Side-chain swaps in a minibinder for an Hpt domain

The target, an Hpt domain-containing protein from Pseudomonadaceae: MSDALPDLDDDVLAALRELMQDDYPLLVDTFTRDAELRLRQLQSHLQDSDWRALRYSAHSFKGSCGNMGALALQELCLQVEVAADSADEATVRALLSQMHTDFQRVADRLRCA

The starting binder, 79 residues long: MEEELSEEEKEEVREELEAIKKGVRYYISIDRIIFALEEKEELSEEEKEELKELKEIIDEFLDNNPAEELKELKRLLKQ

The two are predicted to dock like this:
Amino acid sequence: MSDALPDLDDDVLAALRELMQDDYPLLVDTFTRDAELRLRQLQSHLQDSDWRALRYSAHSFKGSCGNMGALALQELCLQVEVAADSADEATVRALLSQMHTDFQRVADRLRCA
Amino acid sequence: MEEELSEEEKEEVREELEAIKKGVRYYISIDRIIFALEEKEELSEEEKEELKELKEIIDEFLDNNPAEELKELKRLLKQ
């Protein structure tokens, strides 16, 4: 598209709904709980200046986001990985703040779908 | 169909879709165990090791990017 990545890839979600059928709500619950945990981990690792753990957690969350089609979040996770490699605390802090905002929007959309 | 796979190729795609479905179900199951362990105030050393192992299993599964593969397989079957 011509601007920022979308919150969710509708083609991925449609494919997941078709594949999982009755289990799709469980998948949504799984993703949202996983995302809440990983966001807390990222914040904790930033507080501890544990850049290796921060990078690892961001990489893991990136995979989770990609598998739900959460493209904007996936991109933010990639940017966190890069910033962690540079120990760029200010950039990571800004990125985590944006990830919290985006995640709330994604979670709301997944629950309504 | 303009681009139909052979019957053997279609069966291979169906097997891959089934594998993805099983993988997603496994992910859901592992997450439930992780959640239950993390709800506990204290974990034994065995439970701490189990939690670490389960998280590694999930991370490896997610690195394979099954959602992108799912999109491609659906395209091949024209679902």

The site is almost entirely helical. On the target, Val12, Ala15, Leu16, Leu19, Met20, Leu26 and Leu27 offer a nonpolar surface, bordered by the acidic Asp9, Glu18 and Asp23. The site continues past Thr30, Arg33 and Asp34 and takes in a more polar stretch from Tyr56 to Asn67. The binder's first and third helices share the nonpolar surface, with the first reaching on to Arg33, while its second helix faces the polar stretch.

Every structure and effect described here comes from computer prediction, and none has been measured. Each variant is built on, and compared with, the best design so far, called the reference.

Variant 1. Isoleucine 28 to tryptophan on the binder: predicted binding falls far below the reference. In helix 1, Ile28 rests against the target's Leu26 and Leu27, a natural match of aliphatic side chains. With tryptophan, no reliable bound arrangement emerges, so there are no new contacts to inspect. A reasonable inference is that the rigid indole is too large for this spot.

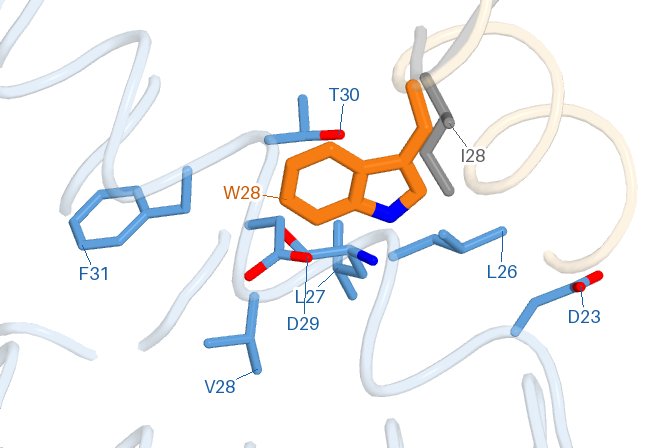
Isoleucine 28 to tryptophan, overlaid on the earlier design's pose near target Leu26, Leu27 and Thr30, with the old side chain gray, the new one orange and target residues blue. These views use one predicted model apiece and draw its polar contacts as dashes; the text goes by what most predictions agree on, which may be fewer bonds.

Variant 2. After arginine 32 to tyrosine, modelled binding moves downward. The binder's Arg32, in helix 1, lies near the target's Arg33, an apparently unfavorable pairing of positive charges. Tyrosine removes that pairing but only grazes Arg33, while the binder's Lys71 picks up contact with target Asp11. These contacts do not explain the loss.

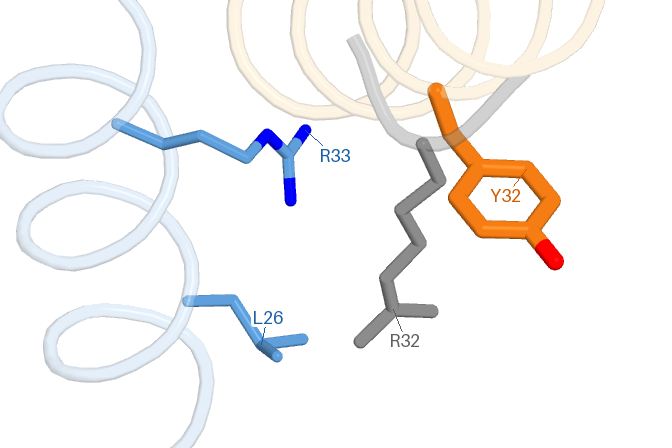
Arginine 32 to tyrosine, with target Leu26 and Arg33.

Variant 3. The glutamate 56 to valine variant is expected to bind about as strongly as the reference. Glu56, in the binder's helix 2, only brushes the target's Tyr56, and valine finds no lasting partner. The binder's Leu62 also stops packing against target Asn67, at no evident cost. Position 56 seems peripheral.

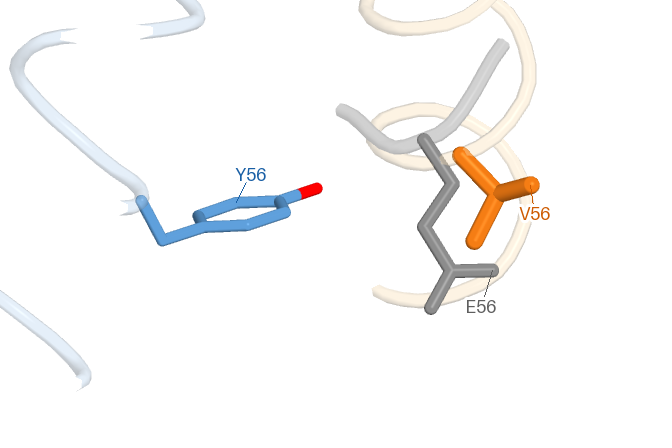
Glutamate 56 to valine, with target Tyr56.

Variant 4. With proline 66 to alanine, predicted affinity is retained. Pro66, at the start of the binder's helix 3, lies against the target's Asn67. Alanine gives up that packing and makes a backbone hydrogen bond to the same residue. The two interactions may be of similar worth, and the reference keeps proline.

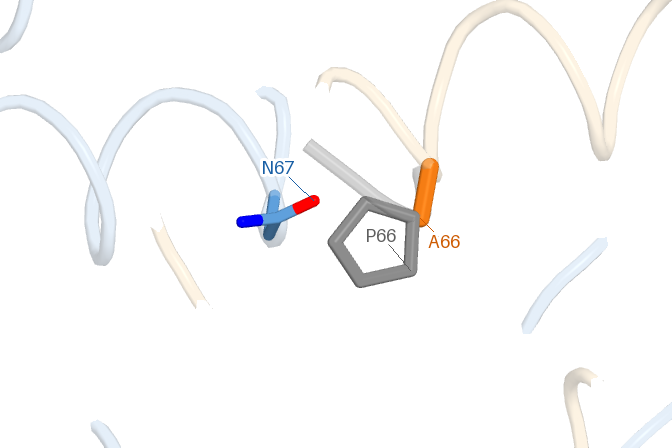
Proline 66 to alanine, with target Asn67.

Variant 5. Arginine 25 to lysine is predicted to be a neutral change. From helix 1, either side chain forms a salt bridge with the target's Asp23, which suggests that positive charge matters more here than the shape of the group carrying it. The binder's Glu68 also comes near the like-charged target Asp9, without apparent penalty. Arginine stays.

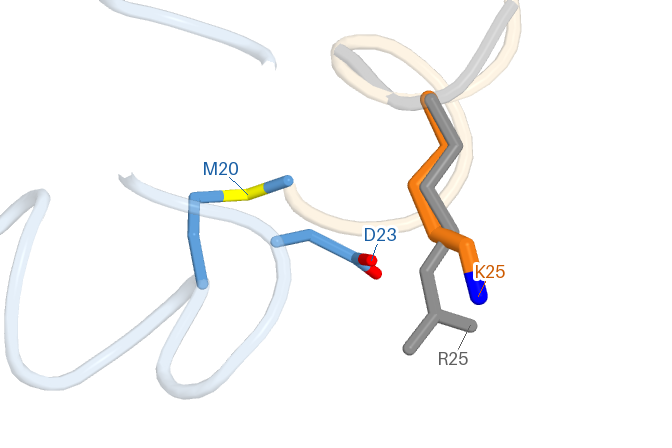
Arginine 25 to lysine, with target Met20 and Asp23.

Variant 6. Under lysine 55 to threonine, computed affinity goes up. Lys55, in helix 2, has no persistent contact with the target, whereas threonine settles against the target's Tyr56. A short, branched side chain has less freedom to lose than lysine and can offer a methyl group to an aromatic ring, which may account for the gain. This variant becomes the reference.

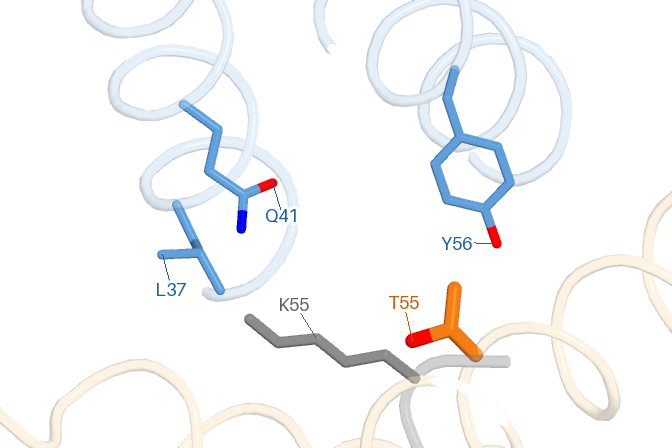
Lysine 55 to threonine, with target Leu37, Gln41 and Tyr56.

Variant 7. Lysine 21 to phenylalanine sends predicted binding far below the reference. Lys21, in helix 1, lies against the target's Leu19 and Met20. Those partners might seem to invite a hydrophobic ring, yet the phenylalanine variant yields no dependable model of the complex. Lysine has a slender, flexible stem that can pack while its charged tip stays in water, and a rigid ring perhaps cannot fit the same space.

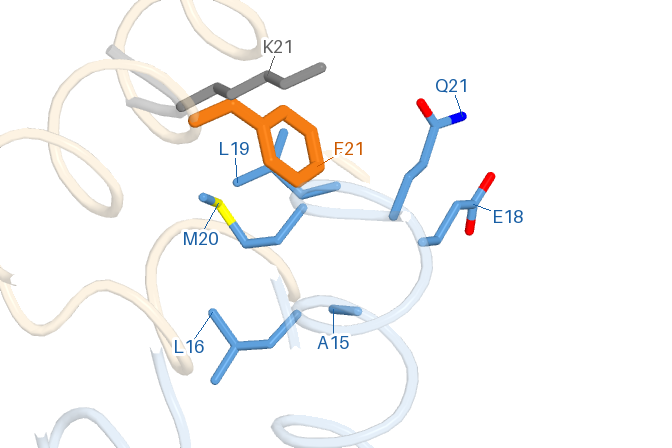
Lysine 21 to phenylalanine, overlaid on the earlier design's pose near target Glu18, Leu19 and Met20.

Variant 8. After proline 66 to phenylalanine, modelled binding moves upward. Phenylalanine both packs against the target's Asn67, as proline does, and makes the backbone hydrogen bond seen with alanine. Having the two together may be the advantage.

The wider interface shifts too. The binder's Asn64 gains a backbone hydrogen bond to Asn67, and its Asp31 and Asp59 show salt bridges to target Arg33 and Arg38, respectively. Meanwhile binder Thr55 leaves target Tyr56, and binder Leu62 stops packing on target Gly63 and Asn67, so the benefit need not be purely local. Phe66 is carried forward.

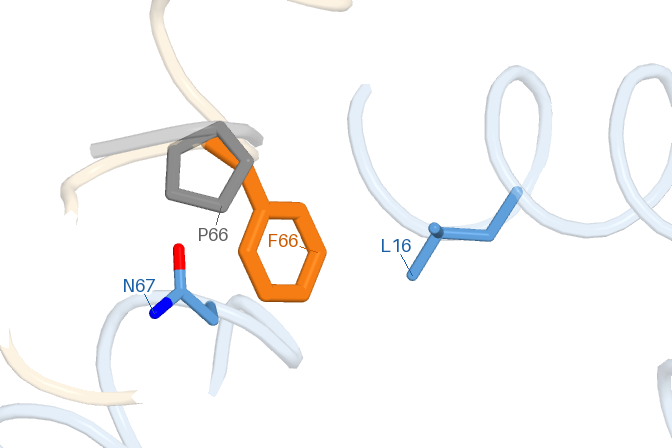
Proline 66 to phenylalanine, with target Leu16 and Asn67.

Variant 9. The tyrosine 27 to methionine variant is predicted to bind less strongly. The binder's Tyr27, in helix 1, covers the target's Leu27 and Thr30, while methionine makes only glancing contact with Leu27. Binder Leu62 returns to target Gly63, but binder Asn64 loses its backbone hydrogen bond to Asn67. In this setting, the broad ring seems to supply packing that a thinner chain does not.

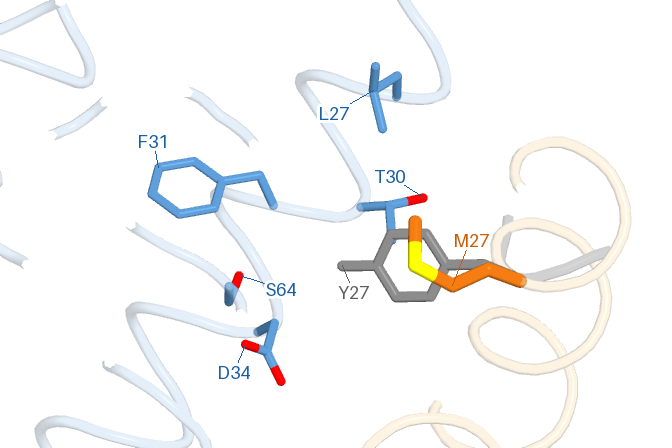
Tyrosine 27 to methionine, with target Leu27, Thr30 and Asp34.

Variant 10. With phenylalanine 66 to serine, predicted affinity is diminished. Serine keeps the backbone hydrogen bond to the target's Asn67 but loses the packing, and the binder's neighboring Ala67 loses its own backbone bond to that residue. This agrees with the alanine result: at position 66, the hydrogen bond alone appears to be worth less than the bond combined with a large side chain.

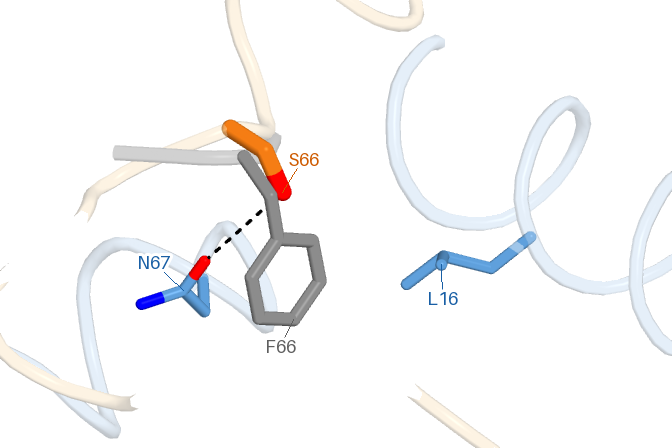
Phenylalanine 66 to serine, with target Leu16 and Asn67.

Variant 11. Tyrosine 27 to leucine is expected to make a weaker binder. Where tyrosine reaches the target's Leu27 and Thr30, leucine holds no stable contact at all. Taken with methionine, this suggests that hydrophobic character alone does not replace the ring's reach in the present reference.

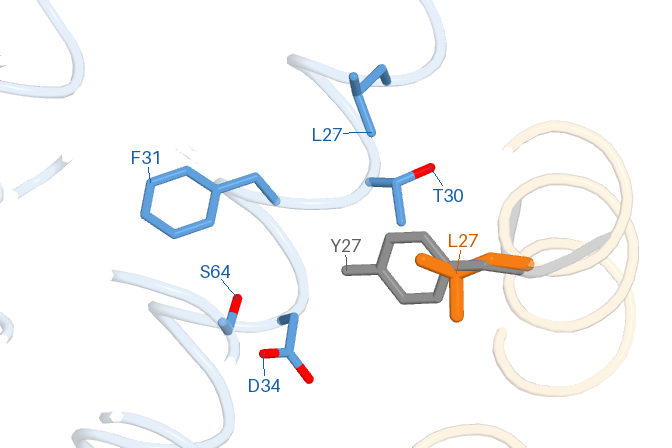
Tyrosine 27 to leucine, with target Leu27, Thr30 and Asp34.

Variant 12. Under leucine 62 to asparagine, computed affinity rises. Leu62, in helix 2, lies against the target's Ser64 and has a backbone hydrogen bond to Asn67. Asparagine gives up that bond, but hydrogen bonds to both the backbone and the side chain of target Ser60 and nestles against Ser60, Gly63 and Ser64. Serine and glycine leave polar groups accessible, so a small amide plausibly suits this surface better than leucine does. Farther away, binder Leu17 and Lys74 gain packing on target Leu19 and Glu18, respectively. Asn62 joins the reference.

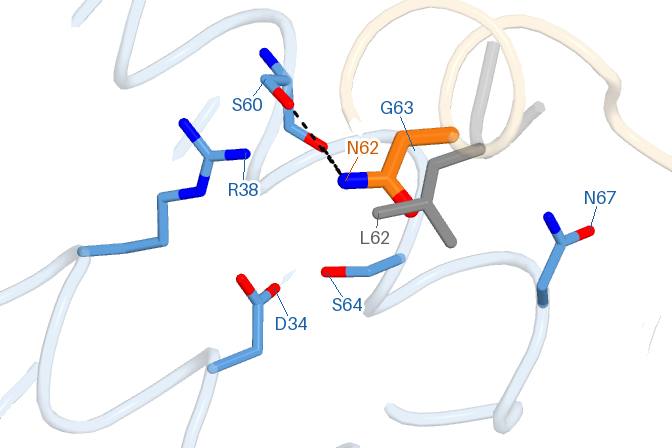
Leucine 62 to asparagine, with target Ser60, Gly63, Ser64 and Asn67.

Variant 13. Tyrosine 27 to methionine, aspartate 31 to leucine and lysine 74 to methionine, made together: predicted binding is up against the reference. Met27 again only skims the target's Leu27. Nearby in helix 1, Asp31 has a salt bridge to target Arg33 but sits close to the like-charged Asp34. Leucine removes both charge interactions and packs on Thr30 and Asp34. In helix 3, Met74 trades lysine's salt bridge with target Glu18 for packing across Ala15, Glu18 and Leu19.

The binder's Phe35 now meets target Thr30 and Asp34, and its Glu39 takes over the salt bridge to Arg33. Binder Lys21 and Val24 lose contact with target Met20 and Leu27, respectively. Broader nonpolar contact and relief of repulsion could explain the gain, but no single swap can be credited. All three are carried forward, including the methionine that was unfavorable alone in an earlier reference.

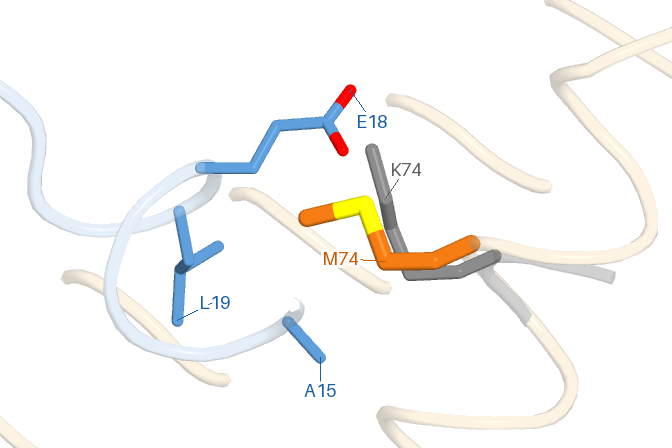
Lysine 74 to methionine, with target Ala15, Glu18 and Leu19.

Variant 14. After arginine 32 to tryptophan, modelled binding moves neither up nor down. Arg32 now only brushes the target's Leu26. Tryptophan spreads over Leu26, Asp29 and Arg33 and hydrogen bonds to Thr30, but the salt bridge from binder Glu39 to Arg33 disappears. The gains and the loss may cancel, and arginine stays. A larger contact surface need not raise predicted affinity.

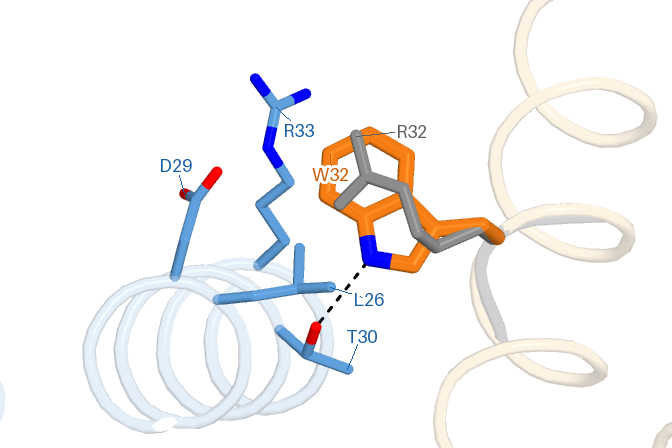
Arginine 32 to tryptophan, with target Leu26, Asp29, Thr30 and Arg33.

Variant 15. The methionine 74 to isoleucine variant is expected to bind about as strongly as the reference. Isoleucine keeps the packing on the target's Ala15 and Glu18 but falls short of Leu19, and binder Asp59 loses its packing on target Tyr56. Either nonpolar side chain seems adequate, and methionine is kept.

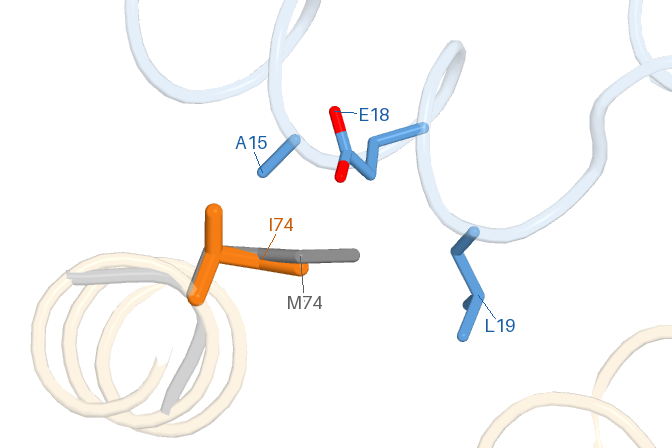
Methionine 74 to isoleucine, with target Ala15, Glu18 and Leu19.

Variant 16. With methionine 27 to alanine, predicted affinity is retained. Methionine hardly reaches the target's Leu27, and alanine has no lasting contact, so there is little to lose. This suggests that the Met27 side chain contributes little to the gain in variant 13. The reference is unchanged.

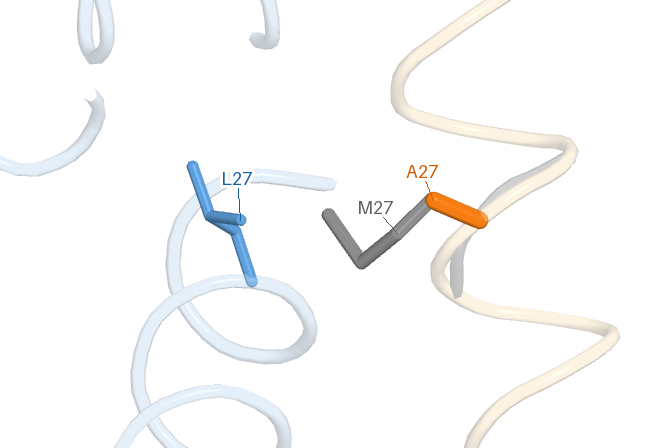
Methionine 27 to alanine, with target Leu27.

Variant 17. Phenylalanine 35 to tyrosine, alanine 67 to valine and lysine 71 to asparagine together are predicted to make a much weaker binder. In helix 1, Tyr35 keeps phenylalanine's packing on target Arg33 and Asp34, loses it on Thr30, and hydrogen bonds to the backbone of Thr30 and Asp34. In helix 3, Val67 still lies against target Val12 and Asn67 but lacks alanine's backbone bond to Asn67. Asn71 loses lysine's salt bridge to target Asp9 and its packing on Asp11 and Val12, only grazing that surface.

Binder Asn64 also loses its backbone bond to Asn67. Binder Phe66 gains contact with target Leu16, and binder Glu68 moves away from Asp9, but these do not compensate. Weakened anchoring around helix 3 is a plausible cause, although the three swaps cannot be separated.

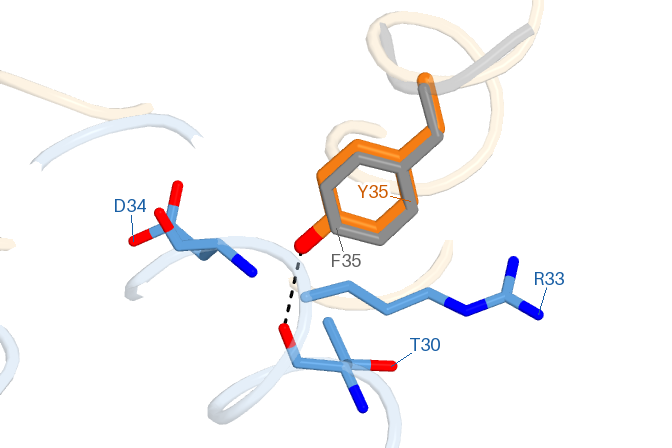
Phenylalanine 35 to tyrosine, with target Thr30, Arg33 and Asp34.

The best design overall is variant 13, which carries Met27, Leu31, Thr55, Asn62, Phe66 and Met74. Its interface is modelled with confidence, and it is predicted to bind far better than the starting design.

Its sequence: MEEELSEEEKEEVREELEAIKKGVRYMISILRIIFALEEKEELSEEEKEELKELTEIIDEFNDNNFAEELKELMRLLKQ

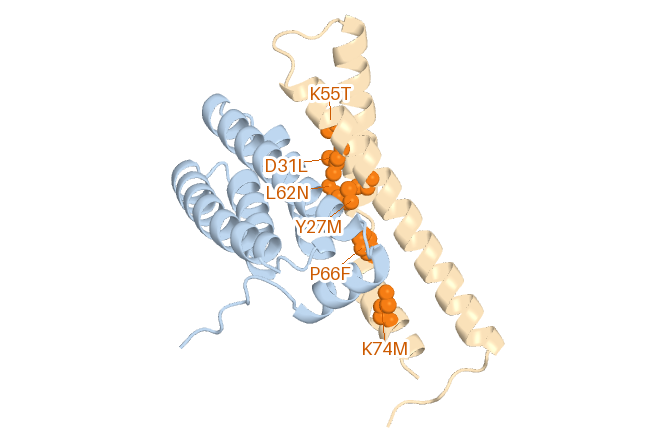
The final complex, with the target pale blue, the binder pale orange and the side chains that differ from the start as orange spheres.

For this target, the predictions favor aliphatic packing on the nonpolar surface. Binder Leu17, Ile20, Leu70 and the stem of Lys21 gather around target Leu19, Val24 meets Met20, and Ile28 meets Leu26 and Leu27. Methionine or isoleucine serves at 74. Leu31 and Phe35 extend the packing to target Thr30 and Asp34, though their separate contributions are untested. Tyrosine at 27 is preferred in the earlier designs with Asp31, while alanine does as well as methionine in the final one.

Along the polar stretch, the predictions favor a small amide at binder position 62 for target Ser60, and phenylalanine at 66 amid backbone hydrogen bonds to target Asn67. Threonine is preferred to lysine at 55, although its contact does not persist. The final model also has complementary charges at the edges: arginine at 25, where lysine also serves, for target Asp23, Glu39 for Arg33, Asp59 for Arg38 and Lys71 for Asp9.

The predictions argue most strongly against bulky aromatic rings at 21 and 28, and against changing 35, 67 and 71 together to tyrosine, valine and asparagine. They also disfavor shrinking Phe66 to serine, and show no benefit from an aromatic ring at 32.